# Nanobody substitutions against the barnase inhibitor of Bergeyella cardium

Target, barnase inhibitor from Bergeyella cardium: MNLYIDFVDIGDSEDFYTQLKEKLNLPESFNHSPEALLDYISTEVEHPLHIEFINMSVEQLDTFEDLLTALEDTEEEVEGFSFSYYLEQYED

Starting nanobody, numbered sequentially along the chain: EVQLVESGGGQVETGGSLRLSCQASGSTFDIKVMAWFRQRPGKEREFVATIRRRSGSTTYGSSVKGRFTISRDNAKSTVYLQMNSLKPEDTAVYYCYALQDGIESWGQGTQVTVSS

Predicted complex (target, then binder):
Amino acid sequence: MNLYIDFVDIGDSEDFYTQLKEKLNLPESFNHSPEALLDYISTEVEHPLHIEFINMSVEQLDTFEDLLTALEDTEEEVEGFSFSYYLEQYED
Amino acid sequence: EVQLVESGGGQVETGGSLRLSCQASGSTFDIKVMAWFRQRPGKEREFVATIRRRSGSTTYGSSVKGRFTISRDNAKSTVYLQMNSLKPEDTAVYYCYALQDGIESWGQGTQVTVSS
């Protein structure tokens, strides 16, 4: 399974979890926390799973540093899970 | 606050290499992201490369990927940009950038000129 999260309209962690829950059809009660996401990746989801963040800004790297670190750590710990992120090119 | 000072710019022939340095000083502990941007003649500032301070993870603009390498020395609060296989299109002012809890810091820029 490939999951793409588009950061073009993500301003904060609430926006991120809103898009995530929509794309994974998660219940409204799903906790908006890195712990809930990592537990889901480790125990609930069918593998292989690839999560890819697209159109991130440099500012969003700062805002989401802890989430990025947690996903990278999980990639090393959970077989069948992979994570990548890519920045948007700045244009005229 | 954080002050950024770039060095290493200059003139080089097509196909040549340059190495840029950026030293951060001041309250550098909380810097999470450092980056290089550039402004080509008549263009807006554009992203070149980033490095996340803690993990060392890097990203690159599509036009420089495979030719440029960003690196860091956290003990010296310094980032580097190794620029190989330079093209005339790489001619620009290169700016060092740091981001600390949403607060941006920019260097004054260093000129890189790539001649045909």

All structures and binding effects described here were computed, not measured.

## Round 1: p.Phe29Val

When p.Phe29Val was applied, predicted binding went up. Neither side chain at this CDR1 position touched the target steadily. Elsewhere, binder Ser62 gained a hydrogen bond to target Gln89, while binder Phe47 and Thr50 lost contact with target Val58. These shifts did not clearly explain the gain. Val29 entered the baseline.

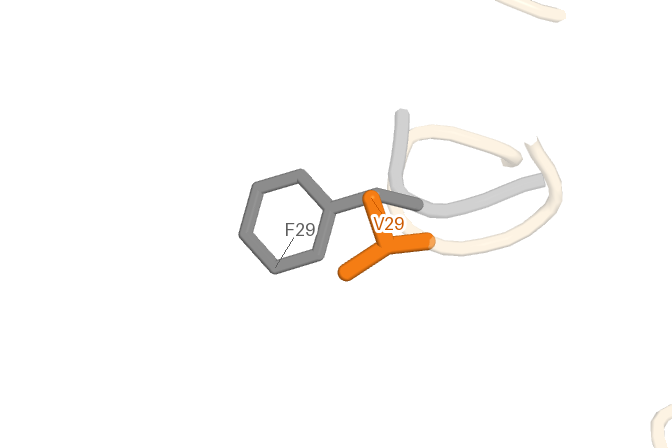
Binder p.Phe29Val, with the old side chain gray and the new one orange; target residues, blue in close-ups, are too distant to appear. Each close-up shows one of several predicted models, with close polar atoms joined by dashes; only those that persist from model to model count as bonds in the text.

## Round 2: p.Lys32Arg + p.Arg52Asn + p.Arg54Tyr + p.Ser57Glu

Predicted binding for this variant seemed far weaker than for the baseline. It could not be placed reliably on the target. In CDR2, Arg52 had formed salt bridges with target Glu65 and Glu72, packed against Leu68, and hydrogen-bonded to Thr69 and Tyr85. A short, neutral asparagine probably could not replace that network, though the other substitutions may have contributed.

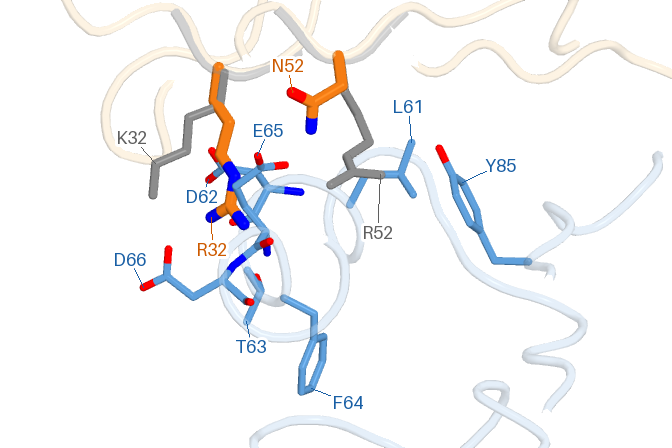
p.Arg52Asn and p.Lys32Arg overlaid on the baseline pose, near target Asp62, Glu65 and Tyr85.

## Round 3: p.Val33Arg + p.Arg52Thr + p.Tyr97Asp + p.Gln100Asn

The computed binding outlook was strongly negative. No dependable pose emerged. Besides removing Arg52, the set put charges where binder Val33 had packed against target Leu61 and Asp62, and Tyr97 against target Val58. Charges generally suit such hydrophobic contacts poorly, but the effects could not be separated.

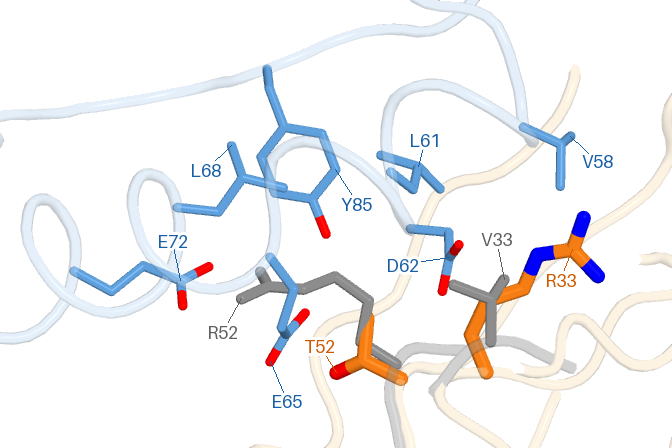
p.Arg52Thr and p.Val33Arg overlaid on the baseline pose, near target Leu61, Glu65 and Glu72.

## Round 4: p.Lys32His + p.Arg52His + p.Leu99Phe + p.Gly102Gln

With these substitutions, predicted binding fell sharply. The model again found no convincing complex. Histidine is mostly uncharged at neutral pH, so two positive charges facing target Glu65 were probably lost, while both CDR3 positions beside target Asp62 grew bulkier.

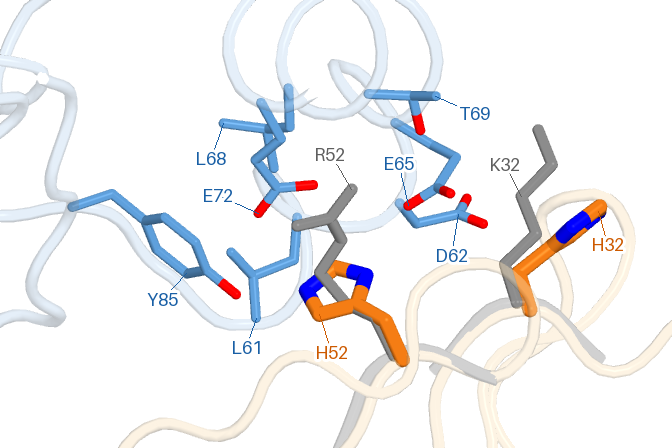
p.Arg52His and p.Lys32His overlaid on the baseline pose, near target Glu65 and Glu72.

## Round 5: p.Ser55Arg

Modelled binding for p.Ser55Arg appeared weaker than for the baseline. Ser55, in CDR2, had only grazed target Glu72, whereas arginine formed salt bridges with Glu72, Asp73 and Glu76. The charges matched well, leaving the decline unexplained.

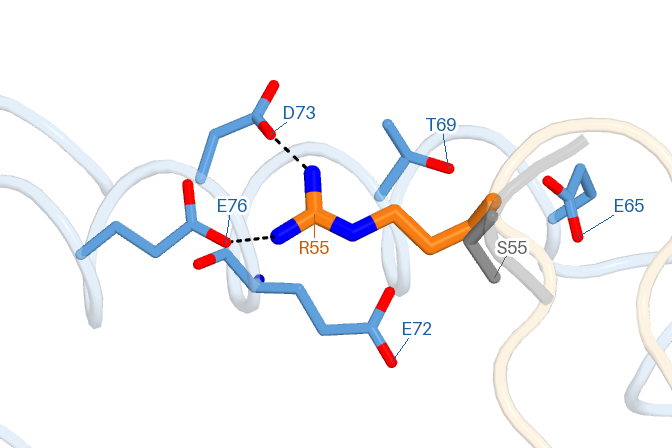
p.Ser55Arg beside target Glu72, Asp73 and Glu76.

## Round 6: p.Arg54Leu + p.Ser55Lys + p.Leu99Phe + p.Gly102Val

The predicted outlook for binding was negative. Binder Lys55 paired with target Asp73, and Phe99 kept leucine's contacts with target Glu59 and Asp62. However, the backbone hydrogen bonds from binder positions 101 and 102 to Asp62 disappeared. Branched valine may have distorted a turn that glycine allowed.

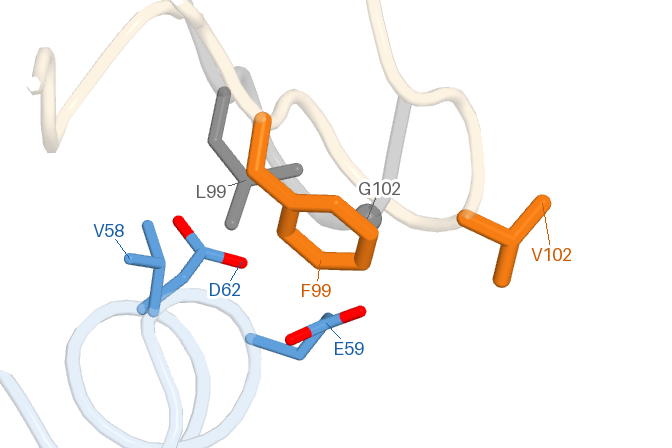
p.Leu99Phe and p.Gly102Val near target Val58, Glu59 and Asp62.

## Round 7: p.Arg52Tyr + p.Arg54His

Applying this pair sent predicted binding steeply down. No reliable pose remained. Binder Arg54 had hardly touched target Glu65, so the likelier cause was Tyr52, which could not supply arginine's salt bridges.

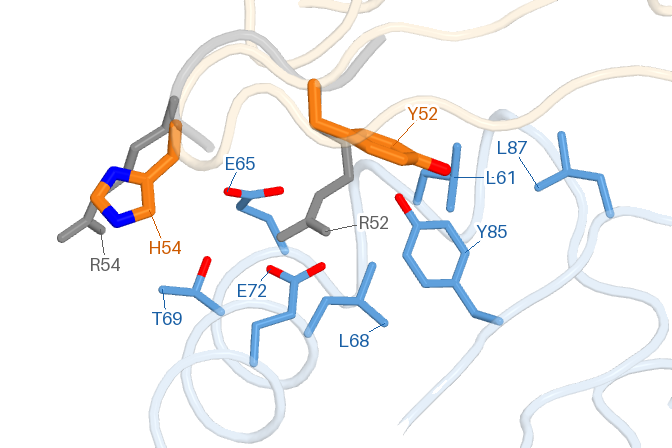
p.Arg52Tyr and p.Arg54His overlaid on the baseline pose, near target Glu65, Glu72 and Tyr85.

## Round 8: p.Ser57Arg + p.Leu99Ser

Computed binding seemed stronger than for the baseline. Position 57 in CDR2 traded a hydrogen bond to target Tyr85 for a salt bridge with Glu72. In CDR3, Ser99 gave up leucine's packing against target Glu59 but hydrogen-bonded to Asp62. Both gave a carboxylate a suitable partner, so either could have helped. Both joined the baseline.

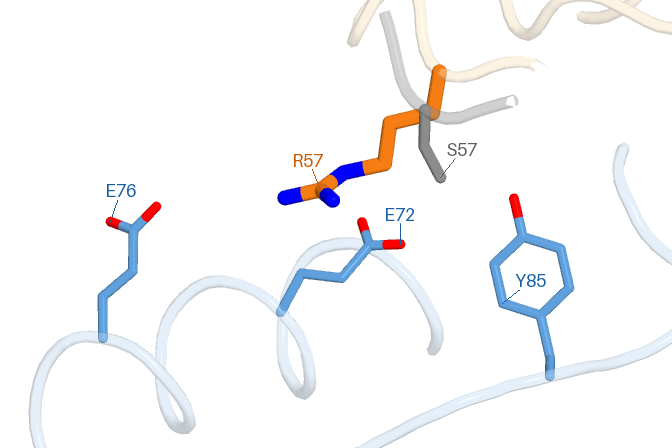
p.Ser57Arg beside target Glu72, Glu76 and Tyr85.

## Round 9: p.Val33Phe + p.Gly102Leu

The modelled binding outlook was very poor. Binder Phe33 added contact with target Val58, and Leu102 packed against target Glu59 and Asp62 while keeping its backbone hydrogen bond. Framework Phe47, though, lost target Val58 and Tyr90. The added bulk may have shifted the nanobody's seating.

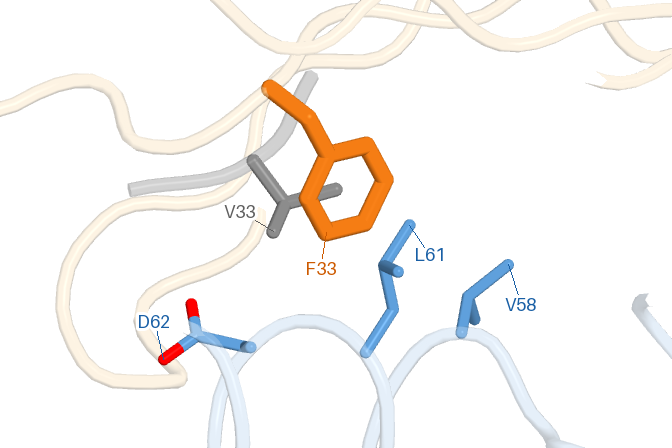
p.Val33Phe against target Val58, Leu61 and Asp62.

## Round 10: p.Ser55Arg

When p.Ser55Arg was applied to the updated baseline, predicted binding dropped. Arginine again bridged to target Glu72, Asp73 and Glu76, where serine had made no steady contact. Binder Ser62 lost its backbone hydrogen bond to target Gln89, but the cause of the drop remained unclear.

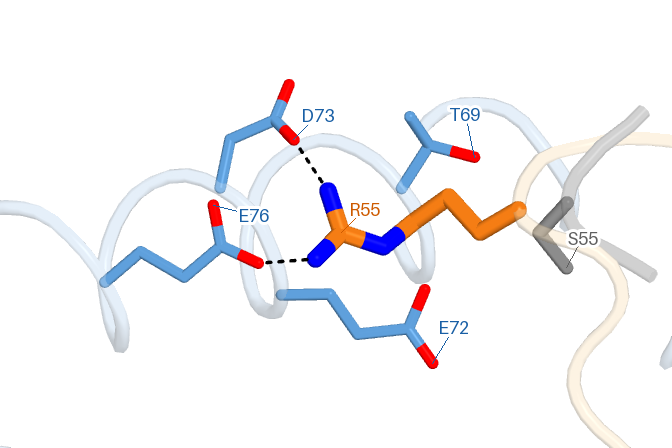
p.Ser55Arg near target Thr69, Glu72, Asp73 and Glu76.

## Round 11: p.Gly102Phe

Predicted binding for p.Gly102Phe looked weaker than for the baseline. The backbone hydrogen bond to target Asp62 survived, and the ring added packing against Thr63. Contacts alone did not account for the loss; this CDR3 position may favor glycine's flexibility.

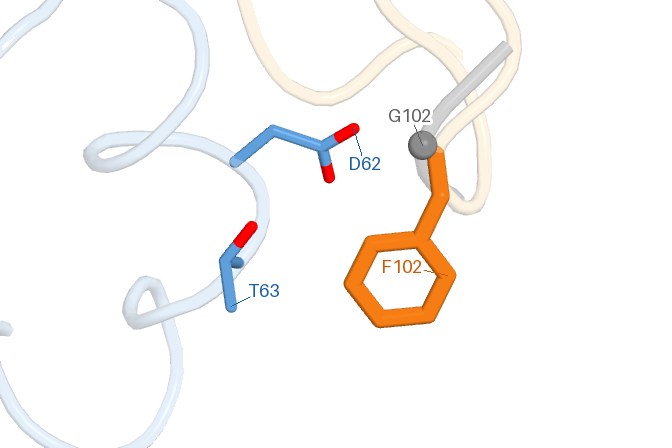
p.Gly102Phe beside target Asp62 and Thr63.

## Round 12: p.Arg52Lys

The computed outlook for p.Arg52Lys was strongly unfavorable. Although the charge was preserved, the nanobody had no trustworthy pose. Arginine's longer reach and flat guanidinium group, with several hydrogen-bond donors, were probably needed to engage target Glu65, Glu72 and Tyr85 at once.

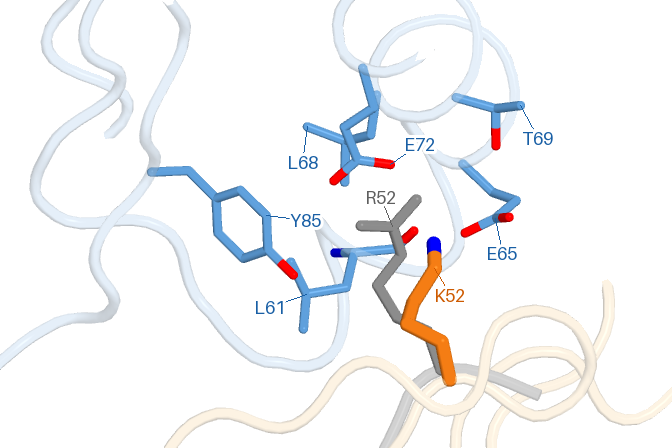
p.Arg52Lys overlaid on the baseline pose, near target Glu65, Glu72 and Tyr85.

## Round 13: p.Val33Ala + p.Glu104Tyr

With this pair, predicted binding went far down. In CDR3, Tyr104 replaced a like-charge encounter with target Glu59 by packing. In CDR1, Ala33 kept target Leu61 but lost Asp62, and binder Phe47 lost target Val58. As in round 9, resizing Val33 may have disturbed the fit, although neither round isolated it.

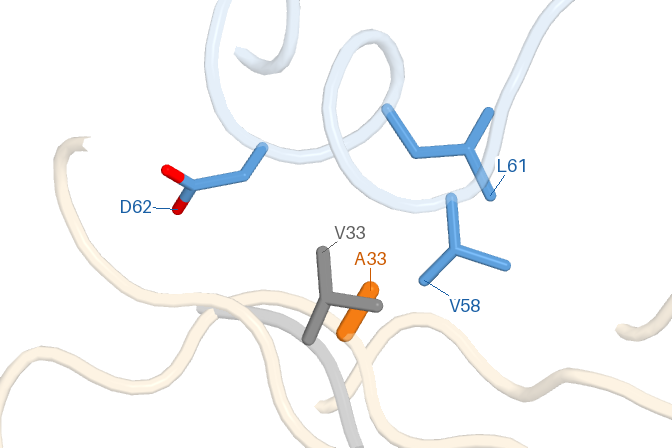
p.Val33Ala near target Val58, Leu61 and Asp62.

## Round 14: p.Arg53Pro + p.Ser55Arg + p.Thr58Lys + p.Asp101Asn

Modelled binding appeared stronger than for the baseline. Binder Asn101 kept the backbone hydrogen bond to target Asp62 without aspartate's repelling charge. Arg55 bridged to target Glu72, Asp73 and Glu76, and binder Arg54 gained packing against target Glu65 and Thr69. Binder Pro53 and Lys58, like their predecessors, made no steady target contact.

Since p.Ser55Arg alone had twice lowered predicted binding, the gain presumably depended on its companions, perhaps through relieved repulsion or a stiffer CDR2. All four were carried forward.

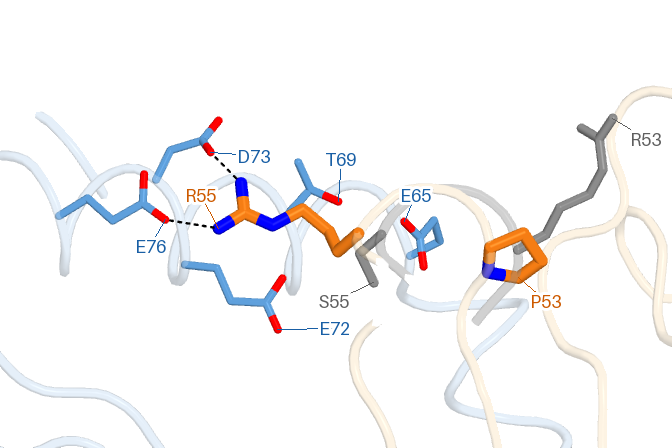
p.Ser55Arg and p.Arg53Pro near target Glu65, Glu72, Asp73 and Glu76.

## Round 15: p.Thr59Ile

The predicted binding outlook for p.Thr59Ile was sharply negative. This CDR2 position kept its packing against target Tyr85 and added Leu87. However, framework Arg40 and Lys43 lost their salt bridges to target Asp92, and binder Thr50 lost target Val58. A locally attractive hydrophobic contact may have pulled the wider interface out of alignment.

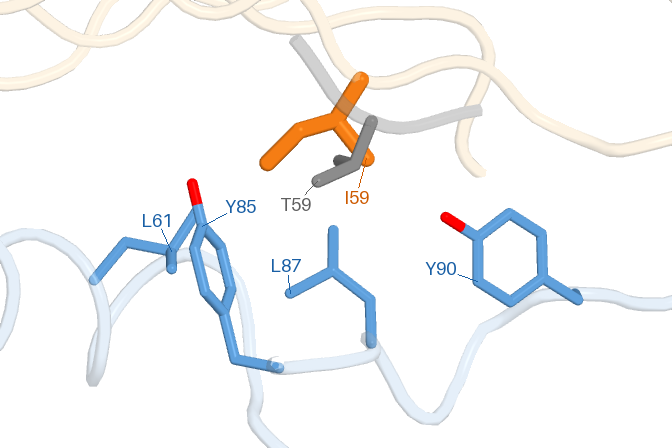
p.Thr59Ile near target Tyr85, Leu87 and Tyr90.

## Round 16: p.Lys32Arg + p.Arg55Asp

When these substitutions were applied, predicted binding fell a long way. Binder Arg32 added a salt bridge and a hydrogen bond to target Asp62. Asp55, however, exchanged three-way charge pairing for a negative charge near target Glu72, and binder Arg54 lost target Glu65 and Asp66. The charge reversal was the likelier cause, though it was not tested alone.

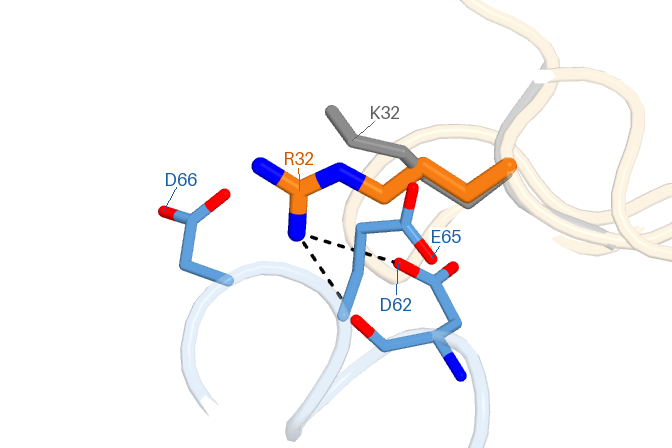
p.Lys32Arg beside target Asp62, Glu65 and Asp66.

## The resulting design

The round 14 variant was the best overall, with a confidently modelled interface and predicted binding far better than at the start. It carried p.Phe29Val + p.Arg53Pro + p.Ser55Arg + p.Ser57Arg + p.Thr58Lys + p.Leu99Ser + p.Asp101Asn.

Its sequence: EVQLVESGGGQVETGGSLRLSCQASGSTVDIKVMAWFRQRPGKEREFVATIRPRRGRKTYGSSVKGRFTISRDNAKSTVYLQMNSLKPEDTAVYYCYASQNGIESWGQGTQVTVSS

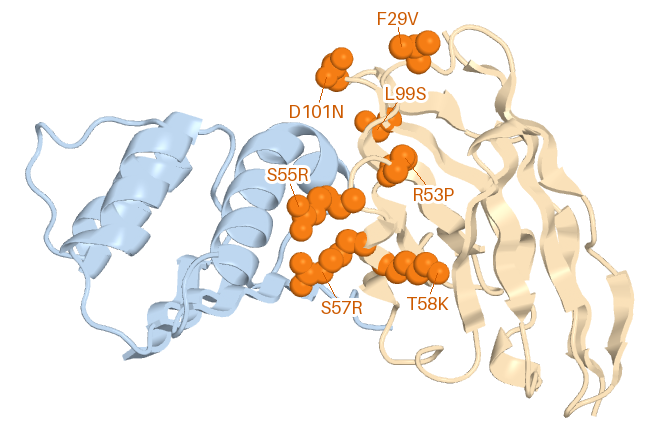
The whole final complex, with the target pale blue, the binder pale orange and side chains differing from the start as orange spheres.

## What this target wants from a binder

Above all, the predictions favored arginine at binder position 52, facing target Glu65, Glu72 and Tyr85. Every variant replacing it lost a reliable pose, even with lysine. Arg54, Arg55 and Arg57 also met this acidic helical face in the best design, although Arg55 was accepted only alongside other substitutions.

Around target Asp62, the favored design kept Lys32 and used small, neutral CDR3 residues: Ser99 with its hydroxyl, and Asn101 and Gly102 bonding through the backbone. Binder Val33, Phe37, Phe47, Thr50 and Tyr97 covered the hydrophobic patch at target Val58 and Leu61. Binder Thr59 rested on target Tyr85, and framework Arg40 and Lys43 paired with target Asp92.

The predictions argued against replacing binder Arg52, enlarging Gly102 or putting isoleucine at 59. Less directly, they disfavored resizing Val33 or placing acidic residues near the target's carboxylates. Extra contacts at a substituted residue often came with weaker predicted binding, so each is best judged by what happens across the whole interface.